This site on a bacterial STAS domain-containing protein poses a problem of mixed chemistry. Its helices display nonpolar side chains among acids and amides, while an adjoining loop carries lysines and a histidine. An antibody Fv must cover the nonpolar surface without leaving buried polar groups unpartnered.

Target: MLKITTLIHTESTTFRLEGRLAGPWVQELERCWVSTVDMRKKHPFSVDLSAVTYVDSEGKDLLKKIHQQGATLVASGCLTSSIVKEITQSVRSGERMKGLDGC

Starting Fv: VH: QVQLVQSGAEVKKPGSSVKVSCKASGYSSWFSRLHWVRQAPGQGLEWMGEIFLVLGKADYNQRFKGRVTITADESTSTAYMELSSLRSEDTAVYYCARSLNNWNAPLAIWGQGTLVTVSS VL: DIVMTQTPLSLSVTPGQPASISCRSSQSLVYSNGKSSLHWYLQKPGQSPQLLIYEASNRFSGVPDRFSGSGSGTDFTLKISRVEAEDVGVYYCMQDLQSPYTFGQGTKLEIK

Predicted complex (target, then binder):
């Protein structure tokens, strides 16, 4: 169960996600994203993950793709902040889920 | 690396149609826009239209609307431009070109061009 | 349609000397994100065009650093700090702010 809210501003567009980014909801987010990019060409894009409770492997892959296309990923909780760090940062000596220590 | 390979040169009579193909070789993302641009002999560049590959949705230069159709086939990694009701002034080199993985650098990769000659 | 006007239309340069090409648009090319939707291409003799500069000032991958772009709004400049023989061809500015996307007339660069 995922709620996707599209917030359209003059200078940007934000997807606010609430719930679980998993299973069929990953494909639903991708459809929303592709359609919005077609309509709102060149506008800065953000995905707000602050109310996301779970992200599966396919969800992480989609968020990586969205970020690689220039979107900002926003998080505020320990889980989502760790996921954002994993997606937006590159660790040459291997990746580990170490961001949970301070939480 | 992505290369765009276009179909060969064509000679057409006025009133007929031409369909030019543009095949991506190597890996290419369908999250991209592919454009068609033409260049008449000794002249500058003229944008004809684009297609957002992942949606198959085209946008056309109004100057050509009604005569140009842009399509794509993901299964063959090939885009097409069809120009109908050809006139002698449609004699040009036709290029396909696409962005990479974002939209802030349009026309980053170009095909080799296809000469279309329209003569009686 | 947004009209793109290049000056000069032809340029003859001694090797090793700088070159400067101007592009002016009939309306502002600044997008809502503050960036200019203005790009520069080079078409070498007998070749397809190639991207040099995107969004007014960003060099595309593999483009030598002697190429630089500047400007915002309606007035843009492409500079070559030291022209080399391989820089011969026609330079085009292009806007993708508004459909139909439009090119300048081109500036032919030749070596003296």
């Amino acid at each position: 169960m995922l709620k996707i809210t599209t917030l359209i501003h003059t200078e940007s567009t934000t997807f606010r996600l609430e719930g679980r980014l998993a299973g069929p909801w990953v494909q639903e987010l991708e459809r929303c994203w592709v359609s919005t990019v077609d309509m709102r060409k060149k506008h800065p894009f953000s995905v707000d993950l602050s109310a996301v409770t779970y992200v599966d492997s396919e969800g992480k892959d989609l968020l990586k793709k969205i970020h690689q296309q220039g979107a900002t990923l926003v998080a505020s909780g320990c889980l989502t902040s760790s996921i954002v760090k994993e997606i937006t940062q590159s660790v040459r000596s291997g990746e580990r889920m170490k961001g949970l220590d301070g939480c | 690396q992505v290369q765009l390979v276009q179909s060969g040169a064509e000679v057409k009579k006025p009133g007929s149609s031409v369909k030019v193909s543009c095949k991506a070789s190597g890996y290419s993302s369908w999250f991209s826009r592919l454009h068609w641009v033409r260049q008449a002999p000794g002249q500058g560049l003229e944008w004809m239209g684009e297609i957002f590959l992942v949606l198959g949705k085209a946008d056309y230069n109004q100057r050509f609307k009604g005569r140009v159709t842009i399509t794509a086939d993901e299964s063959t990694s090939t885009a097409y431009m069809e120009l109908s009701s050809l006139r002698s002034e449609d004699t040009a080199v036709y290029y396909c070109a696409r962005s990479l993985n974002n939209w802030n650098a349009p026309l980053a990769i170009w095909g080799q061009g296809t000469l279309v000659t329209v003569s009686s | 349609d947004i009209v793109m006007t290049q000056t000069p239309l032809s340029l003859s340069v001694t090797p090793g000397q700088p070159a400067s090409i101007s592009c002016r648009s009939s309306q502002s090319l600044v997008y809502s994100n503050g960036k200019s939707s203005l790009h520069w291409y080079l078409q070498k003799p007998g070749q397809s065009p190639q991207l040099l500069i995107y969004e007014a000032s960003n060099r595309f991958s593999g483009v030598p650093d002697r190429f630089s772009g500047s400007g915002s709004g309606t007035d843009f400049t492409l500079k070559i700090s030291r022209v080399e023989a391989e820089d011969v061809g026609v330079y085009y500015c292009m806007q993708d702010l508004q459909s139909p996307y439009t090119f300048g007339q081109g500036t032919k660069l030749e070596i003296k």

All structures and outcomes here are computed, with no affinity measured. Numbering is sequential along each chain; binder residues are marked VH or VL, and unmarked residues are the target's. Each mutant is built on and compared with the reference, the best design so far.

How does VH E50D + VH V54I compare with the starting Fv?

Result: It ranks far lower. In the reference, VH E50 forms a salt bridge with K41, and VH V54 rests against V34. The mutant cannot be placed reliably. A shorter acid might not reach the lysine, or isoleucine might crowd the helix.

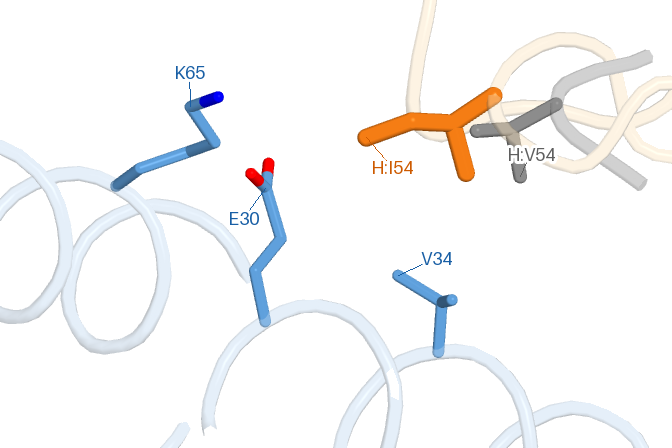
VH V54I near E30, V34 and K65, with the old side chain gray, the new one orange and target residues blue. In every panel, a dashed line is a polar contact in that particular model; a bond that most other predictions lack is treated as absent in the text.

What happens with VH F52V + VH N102P?

Result: Predicted affinity falls sharply. VH F52 lies across V34 and D38, while VH N102 only grazes Q69. No dependable arrangement emerges for the mutant. Valine offers less surface than a ring and proline restricts the backbone, so either could be responsible.

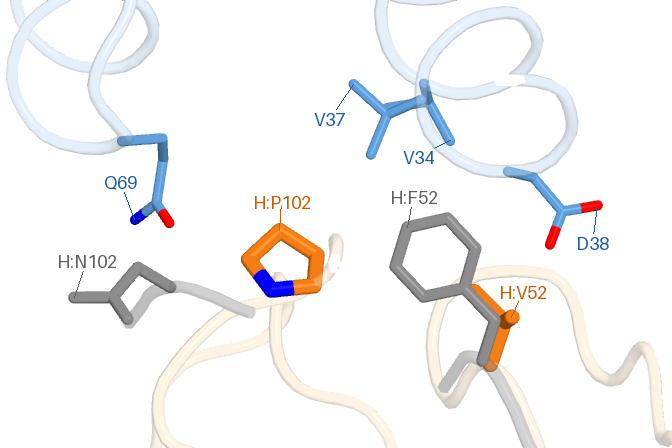
VH F52V + VH N102P, overlaid on the reference pose beside V34, V37, D38 and Q69.

And VH F52Y + VH N102S, at the same positions?

Result: This mutant also ranks far lower, and its placement is uncertain. Tyrosine keeps the ring but adds a hydroxyl that may fit poorly near V34 and D38. Shortening VH N102 could equally matter.

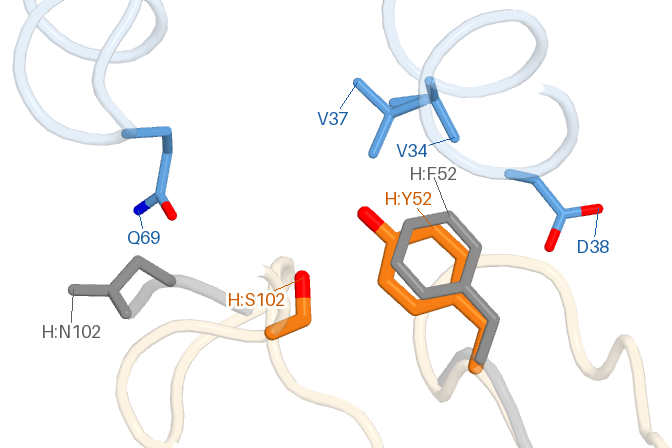
VH F52Y + VH N102S, overlaid on the reference pose beside V34, V37, D38 and Q69.

Where does VH R33Y + VL D96L rank?

Result: Far below the reference. VH R33 pairs with D38, despite sitting near the like charge of K41, and VL D96 pairs with K42. Neither replacement can form a salt bridge, which may be why the model finds no convincing complex.

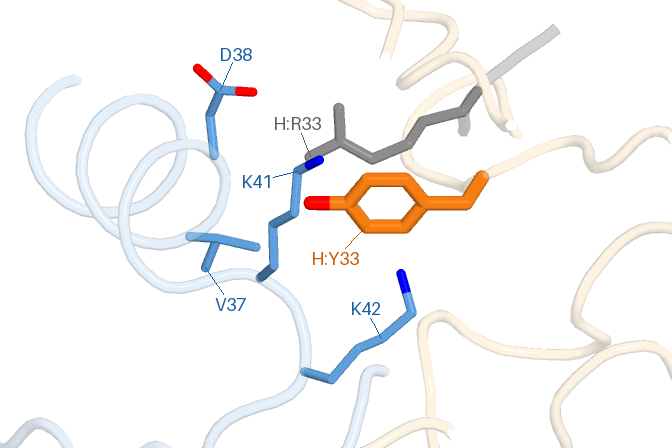
VH R33Y with V37, D38, K41 and K42.

What does VH F31Y do?

Result: Predicted affinity rises greatly, and this mutant becomes the reference. Phenylalanine at this CDR-H1 position touches W33, V34, V37 and Q69. Tyrosine lies against E30, W33, V34, K65 and Q69 and hydrogen-bonds to E30, probably anchoring the ring at the polar rim of a nonpolar patch. Elsewhere, VH Y27 gains a hydrogen bond to Q68, VH K57 settles against D38, and VH R33 trades its D38 salt bridge for a hydrogen bond to the V37 backbone.

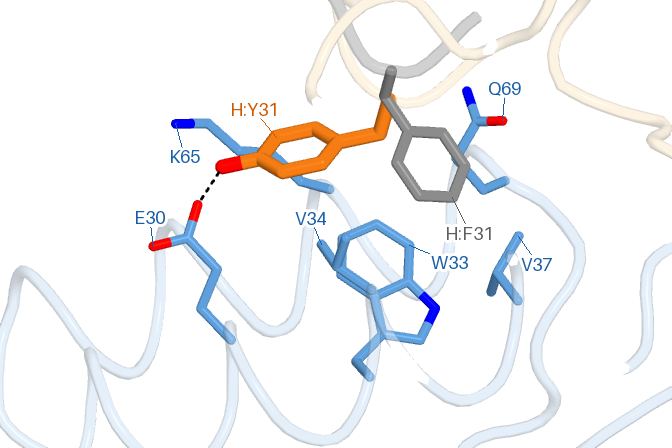
VH F31Y among E30, W33, V34, V37, K65 and Q69.

How does VH W103K + VL N33D fare?

Result: It ranks higher, and both edits are carried forward. The CDR-H3 tryptophan spans K42, H43, P44, Q69 and G70, whereas lysine touches only P44. VL D33 keeps the asparagine's contact with P44 but leaves E11. Meanwhile, VL Y31 gains a hydrogen bond to H43, and VL S32 meets T10. Removing bulk may let CDR-L1 settle, although the contacts do not clearly explain the gain or assign it to either edit.

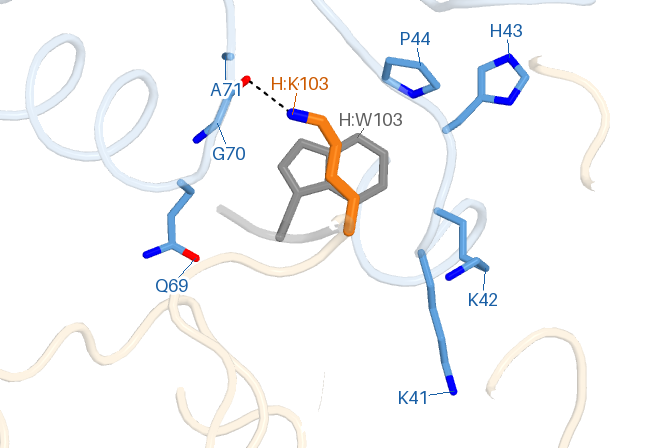
VH W103K beside K42, H43, P44, Q69 and G70.

What follows from VH Y27R + VL Y31I?

Result: A large fall in predicted affinity. VH Y27 only brushes Q68 in this reference, and arginine finds no lasting partner. Isoleucine at VL 31 still touches K42 but loses both packing and hydrogen bonding with H43, while VL S32 shifts from T10 to E11. A flat ring may suit H43 better than a branched chain, though the VH edit could contribute.

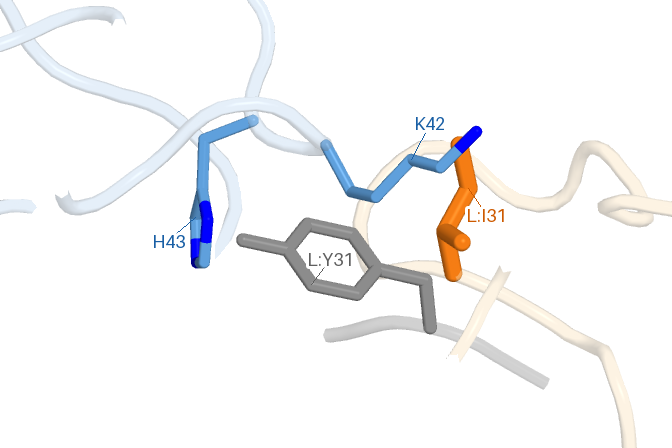
VL Y31I with K42 and H43.

Does VH P106A + VL Y31F change the ranking?

Result: It is about level, so the reference stays. Neither residue at VH 106 holds a target contact. Phenylalanine at VL 31 keeps K42 and H43 covered without the hydrogen bond, suggesting that the ring matters more than its hydroxyl. VH N102 gains a backbone hydrogen bond with Q69 and VH K103 reaches G70, while VL S32 loses its packing against T10.

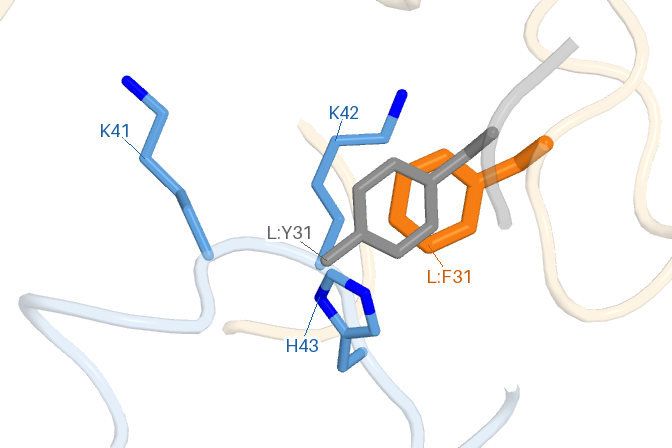
VL Y31F with K41, K42 and H43.

What is the effect of VH K57A + VH K103V?

Result: The mutant ranks far lower, with no trustworthy binding geometry. Alanine cannot reproduce the salt bridge from VH K57 to D38, and valine replaces a flexible lysine beside P44 with a short, branched group. Losing the charge pair is a plausible cause, but it is not tested alone.

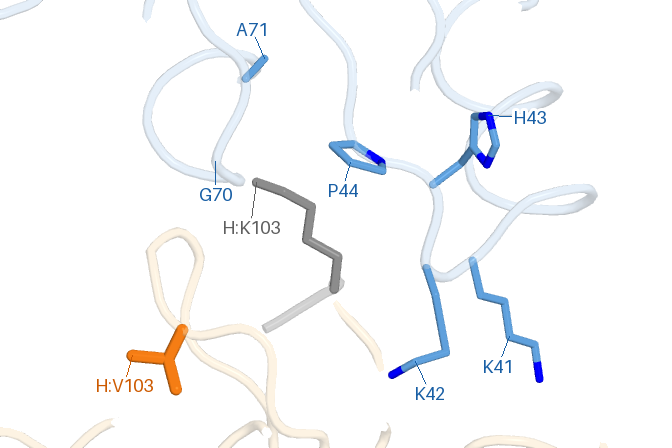
VH K103V, overlaid on the reference pose near K42, H43, P44 and G70.

How does VH Y31F behave in the present reference?

Result: Predicted affinity falls steeply. This edit removes only the hydroxyl that bonds to E30, yet the complex is no longer modelled with confidence. That supports a real role for the hydroxyl here, in contrast to VL 31.

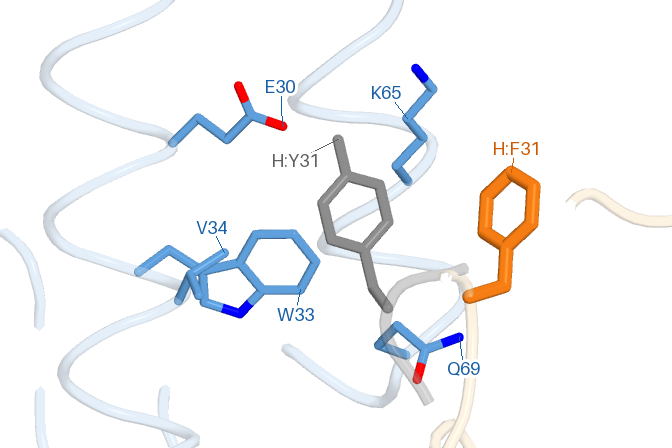
VH Y31F, overlaid on the reference pose among E30, W33, V34, K65 and Q69.

What about VH Y31W?

Result: It too ranks far lower and has no reliable placement. Tryptophan can donate a hydrogen bond, but from a different point on a larger ring system. It probably cannot reach E30 while fitting against W33 and V34 as tyrosine does.

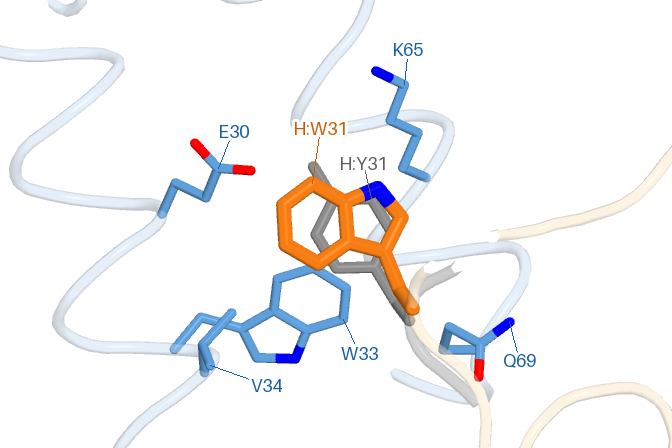
VH Y31W, overlaid on the reference pose among E30, W33, V34, K65 and Q69.

Where does VL S32T land?

Result: Predicted affinity is essentially unchanged, and the edit is not kept. Serine and threonine both touch T10 and hydrogen-bond to its backbone, so the extra methyl group appears to add little.

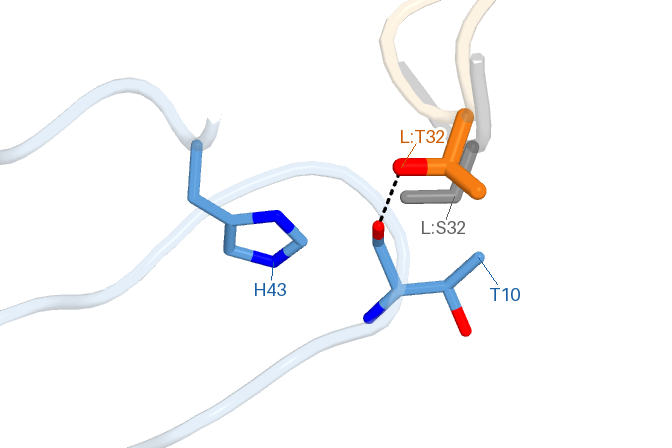
VL S32T with T10 and H43.

What comes of VL Y31F + VL K35R?

Result: This pair ranks higher and becomes the reference. VL F31 again gives up the hydrogen bond to H43 while staying against K42 and H43. Where VL K35 has no stable contact, arginine hydrogen-bonds to the K42 backbone. VH N102 gains packing and a backbone hydrogen bond with Q69, and VL S32 bonds to H43. Since the earlier mutant containing VL Y31F ranks level, arginine's far-reaching guanidinium is the likelier contributor, though it is never tested alone.

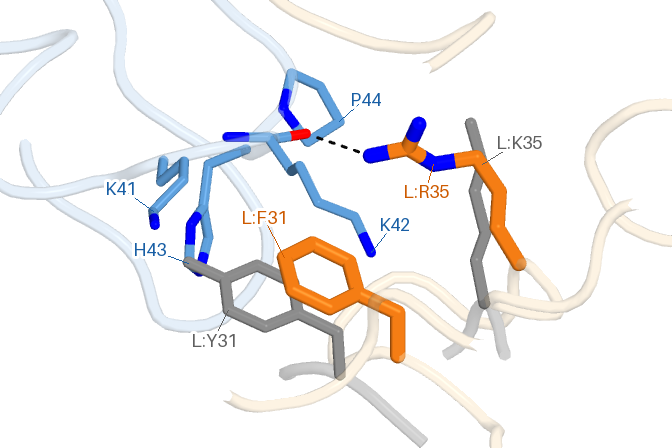
VL Y31F + VL K35R with K41, K42, H43 and P44.

How does VH L53V + VH N102L compare?

Result: It ranks far lower, and its contacts cannot be assigned reliably. VH L53 has no persistent target partner, but VH N102 now touches V37 and Q69, bonding to Q69 through both backbone and side chain. Leucine lacks the amide, which may unravel that network. An indirect effect of VH L53V on CDR-H2 is also possible.

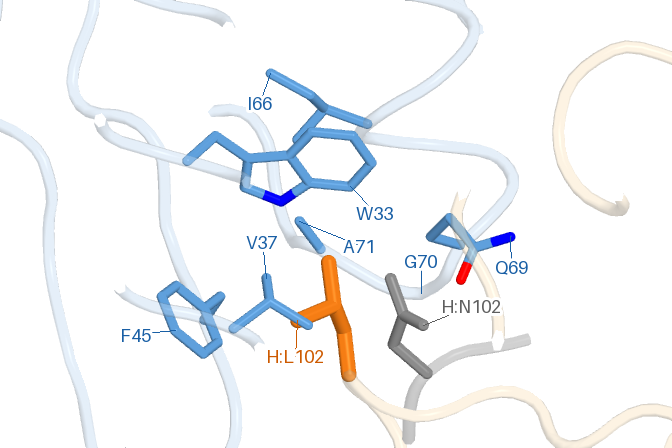
VH N102L near W33, V37, I66, Q69 and G70.

What does VH R33F do?

Result: Predicted affinity falls by a wide margin. Phenylalanine still lies against K41 and removes the like charge beside it, but cannot make arginine's hydrogen bond to the V37 backbone. VH N102 also loses packing and a backbone bond with Q69, and VL S32 loses its bond to H43. Arginine's contribution seems to outweigh any repulsion.

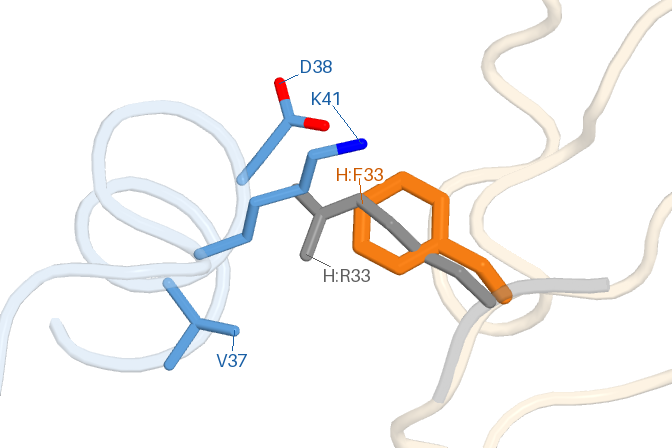
VH R33F with V37, D38 and K41.

The best design overall carries VH F31Y + VH W103K + VL Y31F + VL N33D + VL K35R. It ranks far higher than the start, and its interface is confidently predicted.

Final Fv: VH: QVQLVQSGAEVKKPGSSVKVSCKASGYSSWYSRLHWVRQAPGQGLEWMGEIFLVLGKADYNQRFKGRVTITADESTSTAYMELSSLRSEDTAVYYCARSLNNKNAPLAIWGQGTLVTVSS VL: DIVMTQTPLSLSVTPGQPASISCRSSQSLVFSDGRSSLHWYLQKPGQSPQLLIYEASNRFSGVPDRFSGSGSGTDFTLKISRVEAEDVGVYYCMQDLQSPYTFGQGTKLEIK

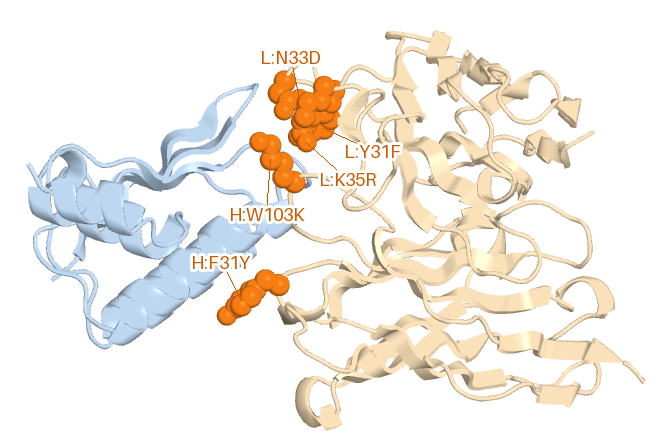
The whole final complex, with the target pale blue, the binder pale orange and side chains that differ from the start as orange spheres.

On the target's helices, the predictions favor tyrosine at VH 31, with its ring against W33 and V34 and its hydroxyl bonded to E30. Nonpolar VH F52, VH V54 and VH L55 cover V34. Around them sit polar partners: VH R33 for the V37 backbone, VH K57 for D38 and VH N102 for Q69.

Along the basic loop, the favored design pairs the acids VH E50 and VL D96 with K41 and K42. It places an aromatic ring at VL 31 against H43 and an arginine at VL 35 within reach of the K42 backbone, and it needs no large ring at VH 103.

The clearest things to avoid are phenylalanine or tryptophan at VH 31 and phenylalanine at VH 33. With less certainty, because those edits come in pairs, the predictions also disfavor shortening or neutralizing the salt-bridge partners, replacing VH F52 or VH N102, and removing the ring at VL 31.